# An antibody Fv against a Planctomycetia BON domain protein

The target is a BON domain protein from Planctomycetia.

Target sequence: MVLGKPVPDKTLLRSVTQKISQRSGGSGSKVVASVNGGVVTLTGVLGQEYQRRPLLSSMSGISGVRRTVDQMTVAPPKKREQ

Starting Fv, numbered sequentially along each chain: VH: QVQLVQSGAEVKKPGSSVKVSCKASGGNFAKDIISWVRQAPGQGLEWMGSIIHILDYTNYAQKFQGRVTITADESTSTAYMELSSLRSEDTAVYYCARSDLLGKTHWGQGTLVTVSS VL: DIQMTQSPSSVSASVGDRVTITCRASQGISESLNWYQQKPGKAPKLLIYAADRLDSGVPSRFSGSGSGTDFTLTISSLQPEDFATYYCQQLRNYHTFGQGTKVEIK

Modelled complex:
């Protein structure tokens, strides 16, 4: 990674997507990302609220991420059988 | 470009149901968020629910839970909103809105639903 | 769910005035906030997404700012076509709208 130069969005999206796959394992979480100008937007559903902060923190550790927009929700448990 | 075309206006009786369609063109329908928003005469915008088809995820405003059903048909790029047990206060313009994952949003033209005896 | 409190409810202004509209979220929403303009009989039109990003074709006199709970839409120099109702919407959870701000001619 060249210091001081912007990371291309396609490269950044690949890194972000890989990190999401690594950190949001297990059932109940369905998260996708988009990247524009170093801004990462996370959209989807988390299985549990406690999964939010670690995922967001992992985004800020990726070189080239300038900020992260959180568009994730936690799916309410279904009371009646679907 | 990205366009949303909704079904035409409807006049319904109390107690019946209405199903409004929203056909999308352009963009990636499956990954986009399709939302249904209504606006009663002289009132503000009220979010009813959203669907993200690729995630098989649908979320409804608590006020409408149990009366609203939002579905999507990827093969026709069409979303649907069905509201049951209609009452006069459900008279409104019903909009579909399509947001990409960045939040960029396009709106349908609106569908007037009038509920009267 | 997340309540969006928008203020003021209305503003009376003249062409050329600076207009500021605020939205406050009842809990943190990151930058997941859109601003819309709506004229009577028309569908809403996107102005700003992701708190501060101007949609293509929207004049640069419009700007957005904020993160977390406090957000602002600014019109730097009001034009005749800007008399409308403005709404914020959060897209974090349940996608709720503010109640609207009507910008009227003075």
């Amino acid at each position: 990674m060249v210091l001081g130069k912007p990371v291309p969005d396609k490269t950044l999206l690949r890194s972000v997507t890989q990190k999401i796959s690594q950190r949001s394992g297990g059932s109940g979480s369905k998260v996708v990302a988009s990247v524009n100008g170093g801004v990462v937007t996370l959209t989807g559903v988390l299985g549990q609220e406690y999964q939010r902060r670690p995922l967001l923190s992992s985004m800020s550790g990726i070189s080239g991420v300038r900020r992260t927009v959180d568009q994730m929700t936690v799916a309410p448990p279904k009371k009646r059988e679907q | 470009q990205v366009q949303l075309v909704q079904s035409g206006a409807e006049v319904k009786k109390p107690g019946s149901s209405v199903k409004v369609s929203c056909k999308a063109s352009g963009g990636n329908f499956a990954k986009d968020i399709i939302s249904w928003v209504r606006q009663a005469p002289g009132q503000g915008l009220e979010w009813m629910g959203s669907i993200i088809h690729i995630l098989d995820y649908t979320n409804y405003a608590q006020k409408f839970q149990g009366r609203v059903t939002i579905t999507a048909d990827e093969s026709t790029s069409t979303a649907y909103m069905e509201l049951s047990s209609l009452r006069s206060e459900d008279t409104a313009v019903y909009y579909c809105a399509r947001s990409d994952l960045l939040g960029k949003t396009h709106w349908g033209q609106g569908t007037l639903v009038t509920v009267s005896s | 769910d997340i309540q969006m409190t928008q203020s003021p409810s209305s503003v009376s202004a003249s062409v050329g005035d600076r207009v500021t509209i605020t939205c406050r979220a009842s809990q943190g929403i990151s930058e997941s906030l859109n601003w819309y303009q709506q004229k009577p009989g028309k569908a809403p039109k996107l102005l700003i997404y992701a708190a501060d990003r101007l949609d293509s074709g929207v004049p640069s006199r419009f700007s957005g700012s904020g993160s977390g709970t406090d957000f602002t839409l600014t019109i730097s120099s009001l034009q005749p076509e800007d008399f409308a109702t403005y709404y914020c919407q959060q897209l974090r959870n349940y996608h709720t709208f503010g109640q609207g701000t009507k910008v009227e001619i003075k």

Nothing here has been measured in the laboratory: the structures and all effects on binding are a model's predictions.

## CDR-H3 and the target's strands

The first variant carries VH S99R, in CDR-H3, and is a far better predicted binder than the starting design. The short serine makes no consistent contact with the target. Arginine reaches Q71 on one of the target's strands, lying against it and forming a hydrogen bond.

The Fv also repositions. VH K31 now touches target V32 and hydrogen bonds to the backbone of target A33, and VH I52 meets target T43. Meanwhile VH L101 leaves target V32 and T43, and VH L102 leaves target S34. A long hydrogen bond donor seems to suit this polar spot, although the rearrangement may supply part of the gain. This variant becomes the parent sequence, on which further substitutions are made.

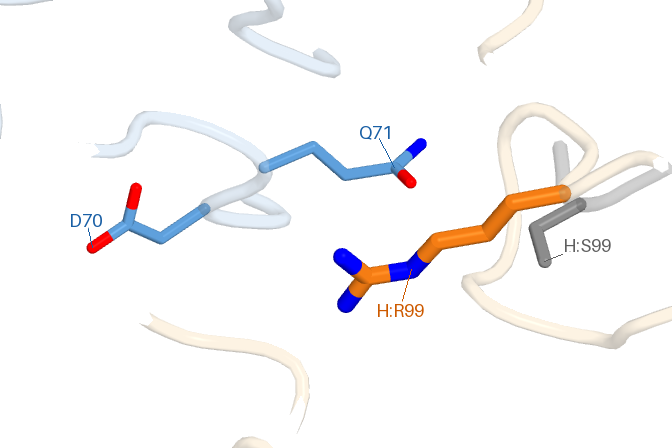
VH S99R near target D70 and Q71, with the old binder laid onto the new pose, the old side chain in gray, the new one in orange and target residues in blue. These views use one predicted model apiece and draw its polar contacts as dashes; the text goes by what most predictions agree on, which may be fewer bonds.

With VH L102V, further along the same loop, predicted affinity is about the same as for the parent sequence. Leucine only grazes target V69, and valine sits just as loosely by target S34, V35 and N36. As the pose adjusts, VH I52 gains contact with target V32, VH L55 with target V31, and VH R99 hydrogen bonds to target T43. In exchange, VH K31 lets go of target V32 and A33, and VH Y57 of target T73. These changes appear to cancel, and the substitution is not kept.

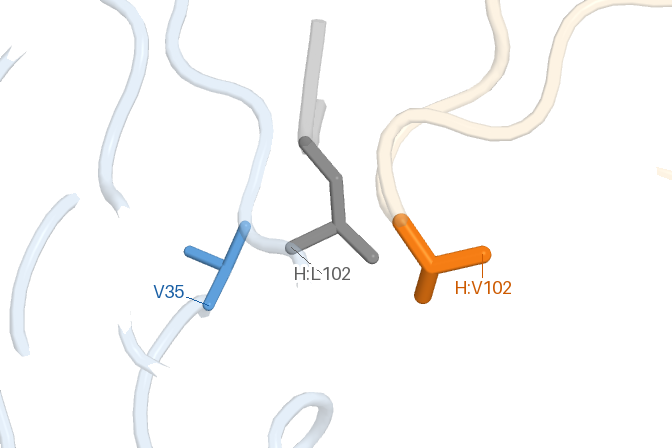
VH L102V beside target V35, with the old binder laid onto the new pose.

## CDR-H2 beside target K30 and V32

The substitution VH L55D, in CDR-H2, makes the modelled interaction far weaker. In the parent sequence, this leucine rests against target K30 and V32, and its backbone hydrogen bonds to that lysine. The variant cannot be placed reliably on the target, so its contacts are unknown. An acid might seem a natural partner for lysine, but much of a lysine side chain is hydrocarbon. Aspartate probably gives up nonpolar packing and brings a charge that is costly to strip of water. VH L55 stays.

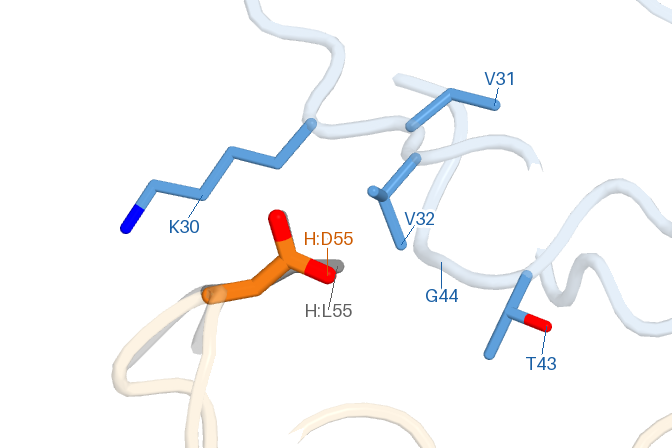
VH L55D laid onto the earlier design's pose, with target K30, V31, V32, T43 and G44.

Alanine at the same position, VH L55A, ranks worse than the parent sequence. It still touches target K30, but the backbone hydrogen bond and the contact with target V32 are gone. In the altered pose, VH R99 bonds to the backbone of target Q71, and VH L101 picks up target V32 and S34. However, VH I33 and VH I52 both lose target T43, and VH K31 loses its bond to target A33. Since alanine adds no charge, the result suggests that leucine's bulk matters in its own right. The parent sequence is unchanged.

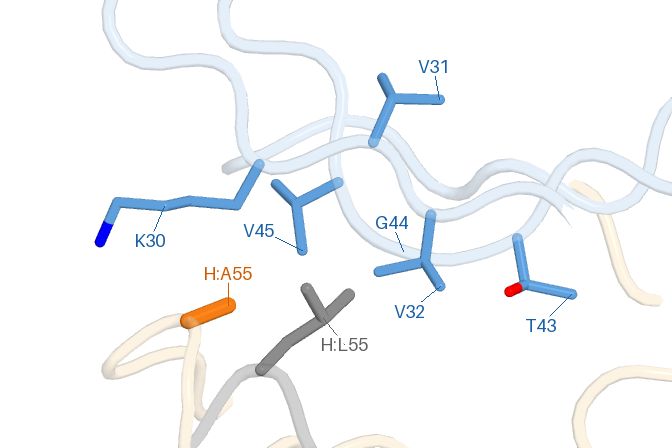
VH L55A among target K30, V31, V32, T43, G44 and V45.

## CDR-H3 and CDR-L2

The variant VH L102G has a higher predicted affinity than the parent sequence. Direct contacts hardly explain this: leucine brushes target V69, and glycine only skims target V35 and N36. The Fv moves so that VH I52 meets target V32, VH L55 meets target V31 and VH Y57 trades target T73 for G44, while VH K31 releases target V32 and A33.

Valine produces several of the same changes without any benefit, so these alone are unlikely to be the cause. Glycine may let the loop adopt a shape that neither leucine nor valine easily allows. VH L102G joins VH S99R in the parent sequence.

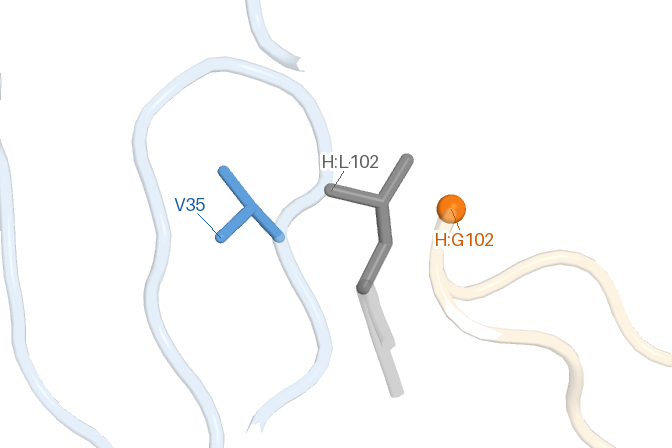
VH L102G beside target V35, with the old binder superimposed on the new pose.

Next, VH R99Y gives a far poorer predicted binder. In the current parent sequence, the arginine hydrogen bonds to both target T43 and Q71, whereas the tyrosine variant yields no trustworthy arrangement of the complex. Tyrosine is large and can donate a hydrogen bond, but its rigid ring and single hydroxyl probably cannot span these partners as a flexible chain ending in a guanidinium group does. Taken with the starting serine, this suggests a need for both reach and the proper donor geometry. Arginine is retained.

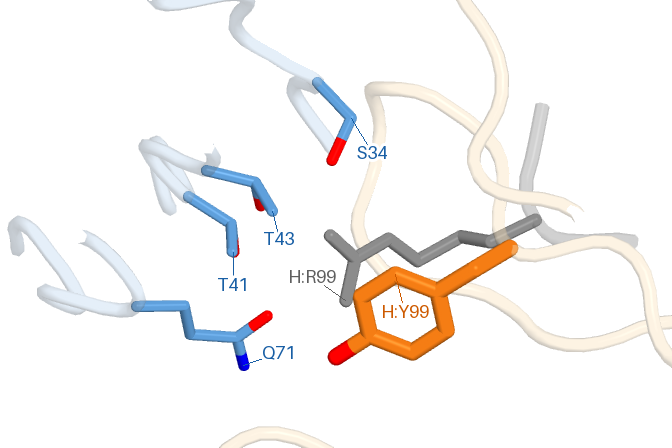
VH R99Y laid onto the earlier design's pose, with target S34, T41, T43 and Q71.

In CDR-L2, VL A50P is inferior by the score. The alanine backbone hydrogen bonds to target R67; proline loses that bond and lies against target V39 and V69 instead. Next door, VL Y49 loses both its packing against target N36 and its bond to that residue's backbone. VL R53 exchanges a bond to the backbone of target G37 for one to target N36. Proline restricts the main chain, and its new nonpolar contacts apparently do not repay the disturbance to this polar network. The substitution is dropped.

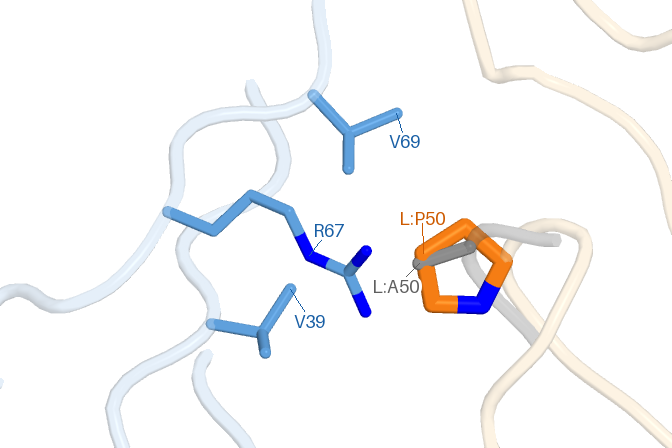
VL A50P with target V39, R67 and V69.

Back in CDR-H3, VH L101F lowers the predicted affinity. Leucine and phenylalanine both lean on L13 in a target helix, and both form a main-chain hydrogen bond with the backbone of target V35. The contacts therefore do not account for the loss. The larger, rigid ring may simply be harder to accommodate, and the parent sequence keeps its leucine.

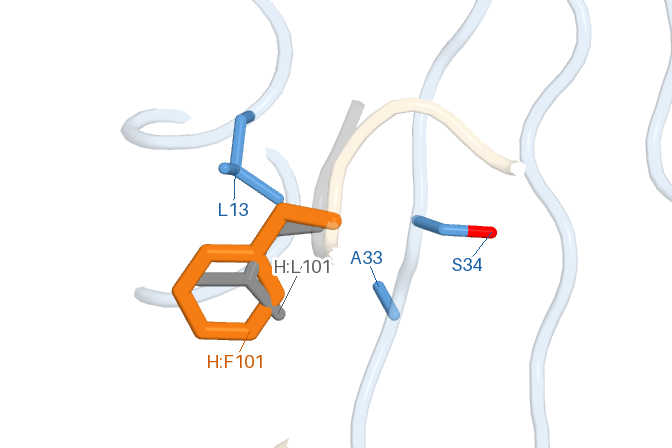
VH L101F near target L13, A33 and S34.

A proline there, VH L101P, ranks about level with the parent sequence. Contact with target L13 disappears, but the backbone bond to target V35 survives. Proline has no amide hydrogen to donate, so it presumably makes this bond through its carbonyl oxygen. Packing on target L13 seems to contribute little, or else a stiffer loop offsets its loss. The variant is not carried forward.

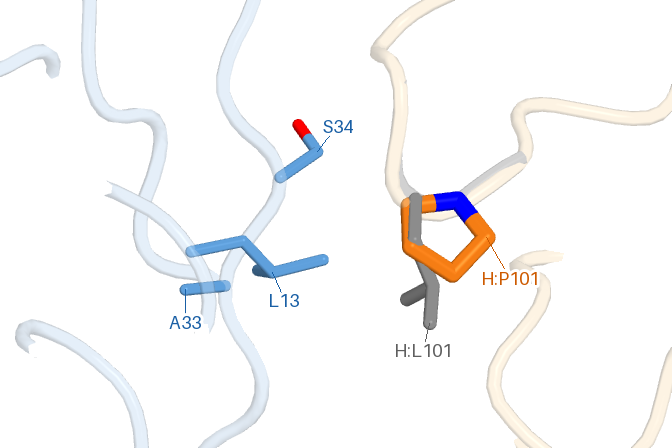
VH L101P near target L13, A33 and S34.

## The loops facing target K30, R66 and R67

With VH D56E, in CDR-H2, the modelled interaction is essentially unchanged. Aspartate makes only glancing contact with target K30, and glutamate does the same despite its extra methylene group. The charge is conserved and the added reach produces no salt bridge, which fits the neutral result. VH D56 remains.

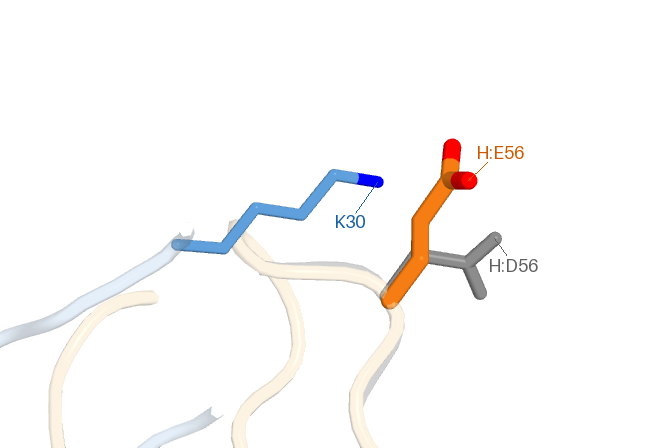
VH D56E beside target K30.

VH L55D, now made in the parent sequence that contains VH G102, ranks far worse. Here the leucine covers target K30, V31 and V32 while its backbone bonds to the lysine, and the aspartate variant again has no dependable pose. The same result in two backgrounds supports the inference that this stretch of strand favors a sizeable nonpolar partner over a short acid. Leucine is kept.

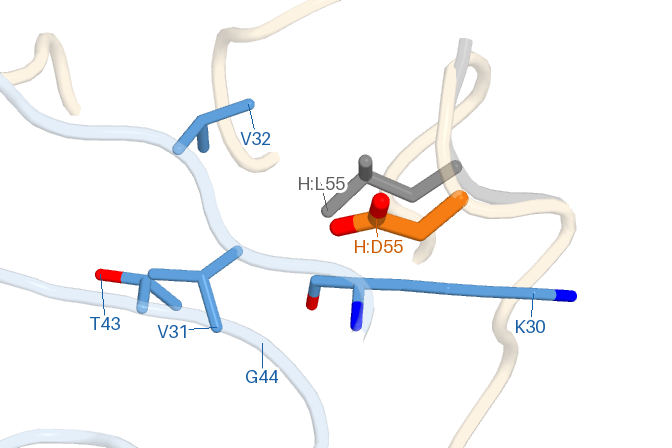
VH L55D superimposed on the earlier design's pose, with target K30, V31, V32, T43 and G44.

The CDR-L2 substitution VL R53F makes the modelled interaction stronger. Arginine touches target V39 and hydrogen bonds to the backbone of target G37, but it also holds a positive charge close to target R66 and R67. Phenylalanine gives up the hydrogen bond, keeps the valine contact and packs against both target arginines.

The likely benefit is twofold: repulsion between like charges disappears, and an aromatic ring offers a surface that arginine side chains readily lie against. This one variant cannot separate the two effects. VL R53F is added to the parent sequence.

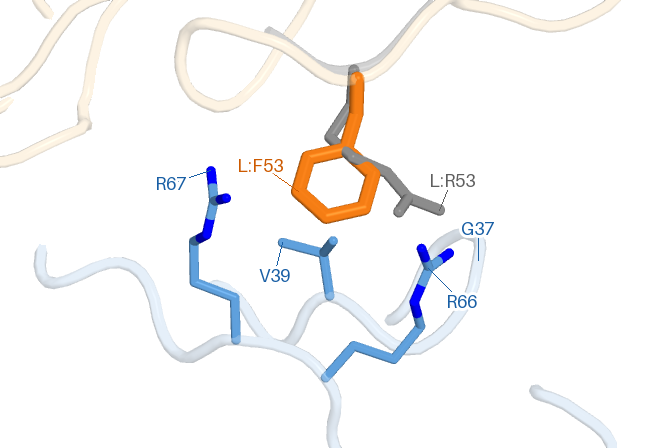
VL R53F with target G37, V39, R66 and R67.

In CDR-L1, VL E31S is about as good a predicted binder as the new parent sequence. Glutamate lies against target R67, whereas serine comes only into marginal contact with target R67 and V69. Removing an acid next to an arginine might be expected to cost something, but this glutamate forms no salt bridge with it, which may be why it is dispensable. The substitution is not adopted.

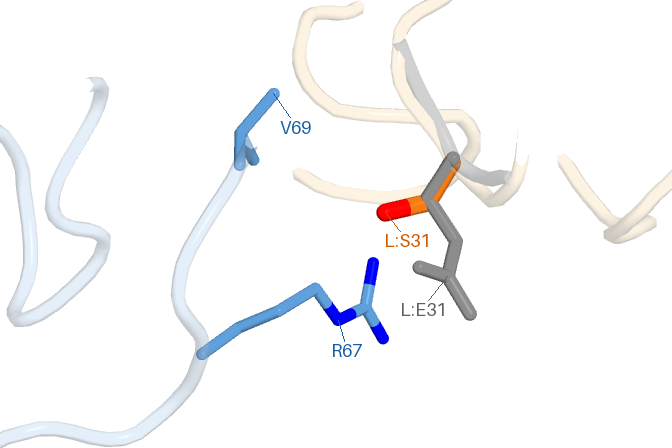
VL E31S with target R67 and V69.

## VH near target V32 and L13

Exchanging one isomer for another in CDR-H2, VH I54L, leaves predicted affinity about where it is. Isoleucine scarcely reaches target V32, and leucine has no persistent contact at all. Unlike its neighbor VH L55, this residue seems too peripheral for its branching to matter. The parent sequence stands.

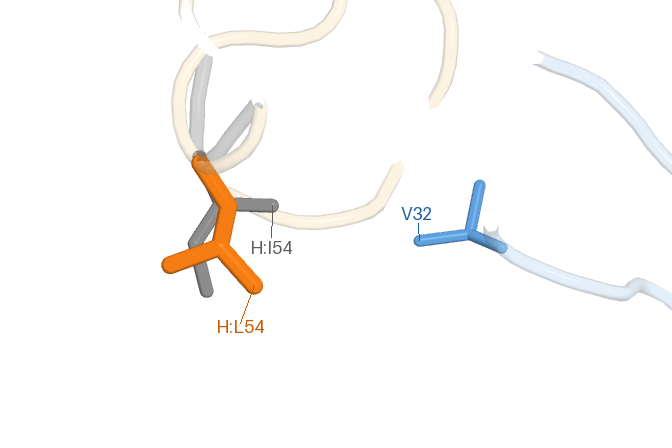
VH I54L beside target V32.

The CDR-H3 variant VH L101Q is comparable to the parent sequence by the score. Glutamine preserves both the packing against target L13 and the backbone bond to target V35. Leucine, proline and glutamine thus perform alike, while phenylalanine does worse. A reasonable reading is that this position works mainly through its backbone and tolerates varied side chains of moderate size. VH L101 is left in place.

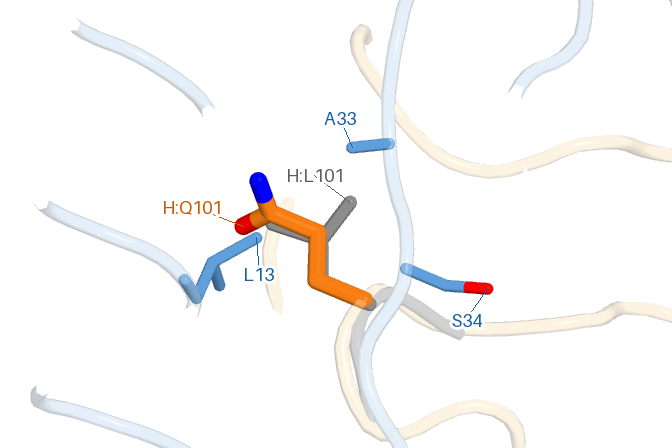
VH L101Q near target L13, A33 and S34.

## The interface as a whole

The best design combines VH S99R, VH L102G and VL R53F. It is a far better predicted binder than the starting Fv, and its interface is modelled with confidence.

Final sequence: VH: QVQLVQSGAEVKKPGSSVKVSCKASGGNFAKDIISWVRQAPGQGLEWMGSIIHILDYTNYAQKFQGRVTITADESTSTAYMELSSLRSEDTAVYYCARRDLGGKTHWGQGTLVTVSS VL: DIQMTQSPSSVSASVGDRVTITCRASQGISESLNWYQQKPGKAPKLLIYAADFLDSGVPSRFSGSGSGTDFTLTISSLQPEDFATYYCQQLRNYHTFGQGTKVEIK

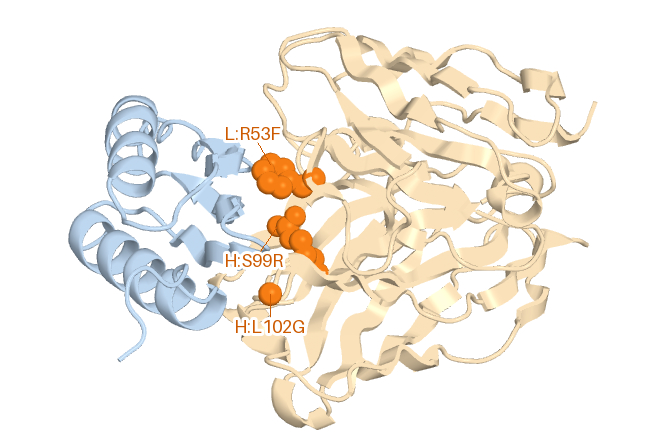
The whole final complex, with the target in pale blue, the binder in pale orange and the side chains that differ from the start as orange spheres.

In VH, the predictions favor arginine at position 99, bridging target T43 and Q71, and a substantial nonpolar side chain such as leucine at position 55, covering target K30 to V32. VH I52 and VH Y57 extend that packing toward target T43 to V45. Glycine is preferred at VH 102, while VH 101 offers its backbone to target V35.

In VL, they favor phenylalanine over arginine at position 53, against target V39, R66 and R67, and alanine at position 50, whose backbone bonds to target R67. Salt bridges from VL D52 to target R67 and from VL R92 to target D70 also appear in the model, as do contacts from VL Y49 to target N36 and from VL S32 and VL L91 to target Q71, though no variant tests these positions.

The substitutions tried at VH 54, VH 56 and VL 31 make little predicted difference. The choices to avoid, according to the model, are an acid or a very small side chain at VH 55, serine or tyrosine at VH 99, a bulky aromatic ring at VH 101, proline at VL 50, and a positive charge at VL 53 beside the target's arginines.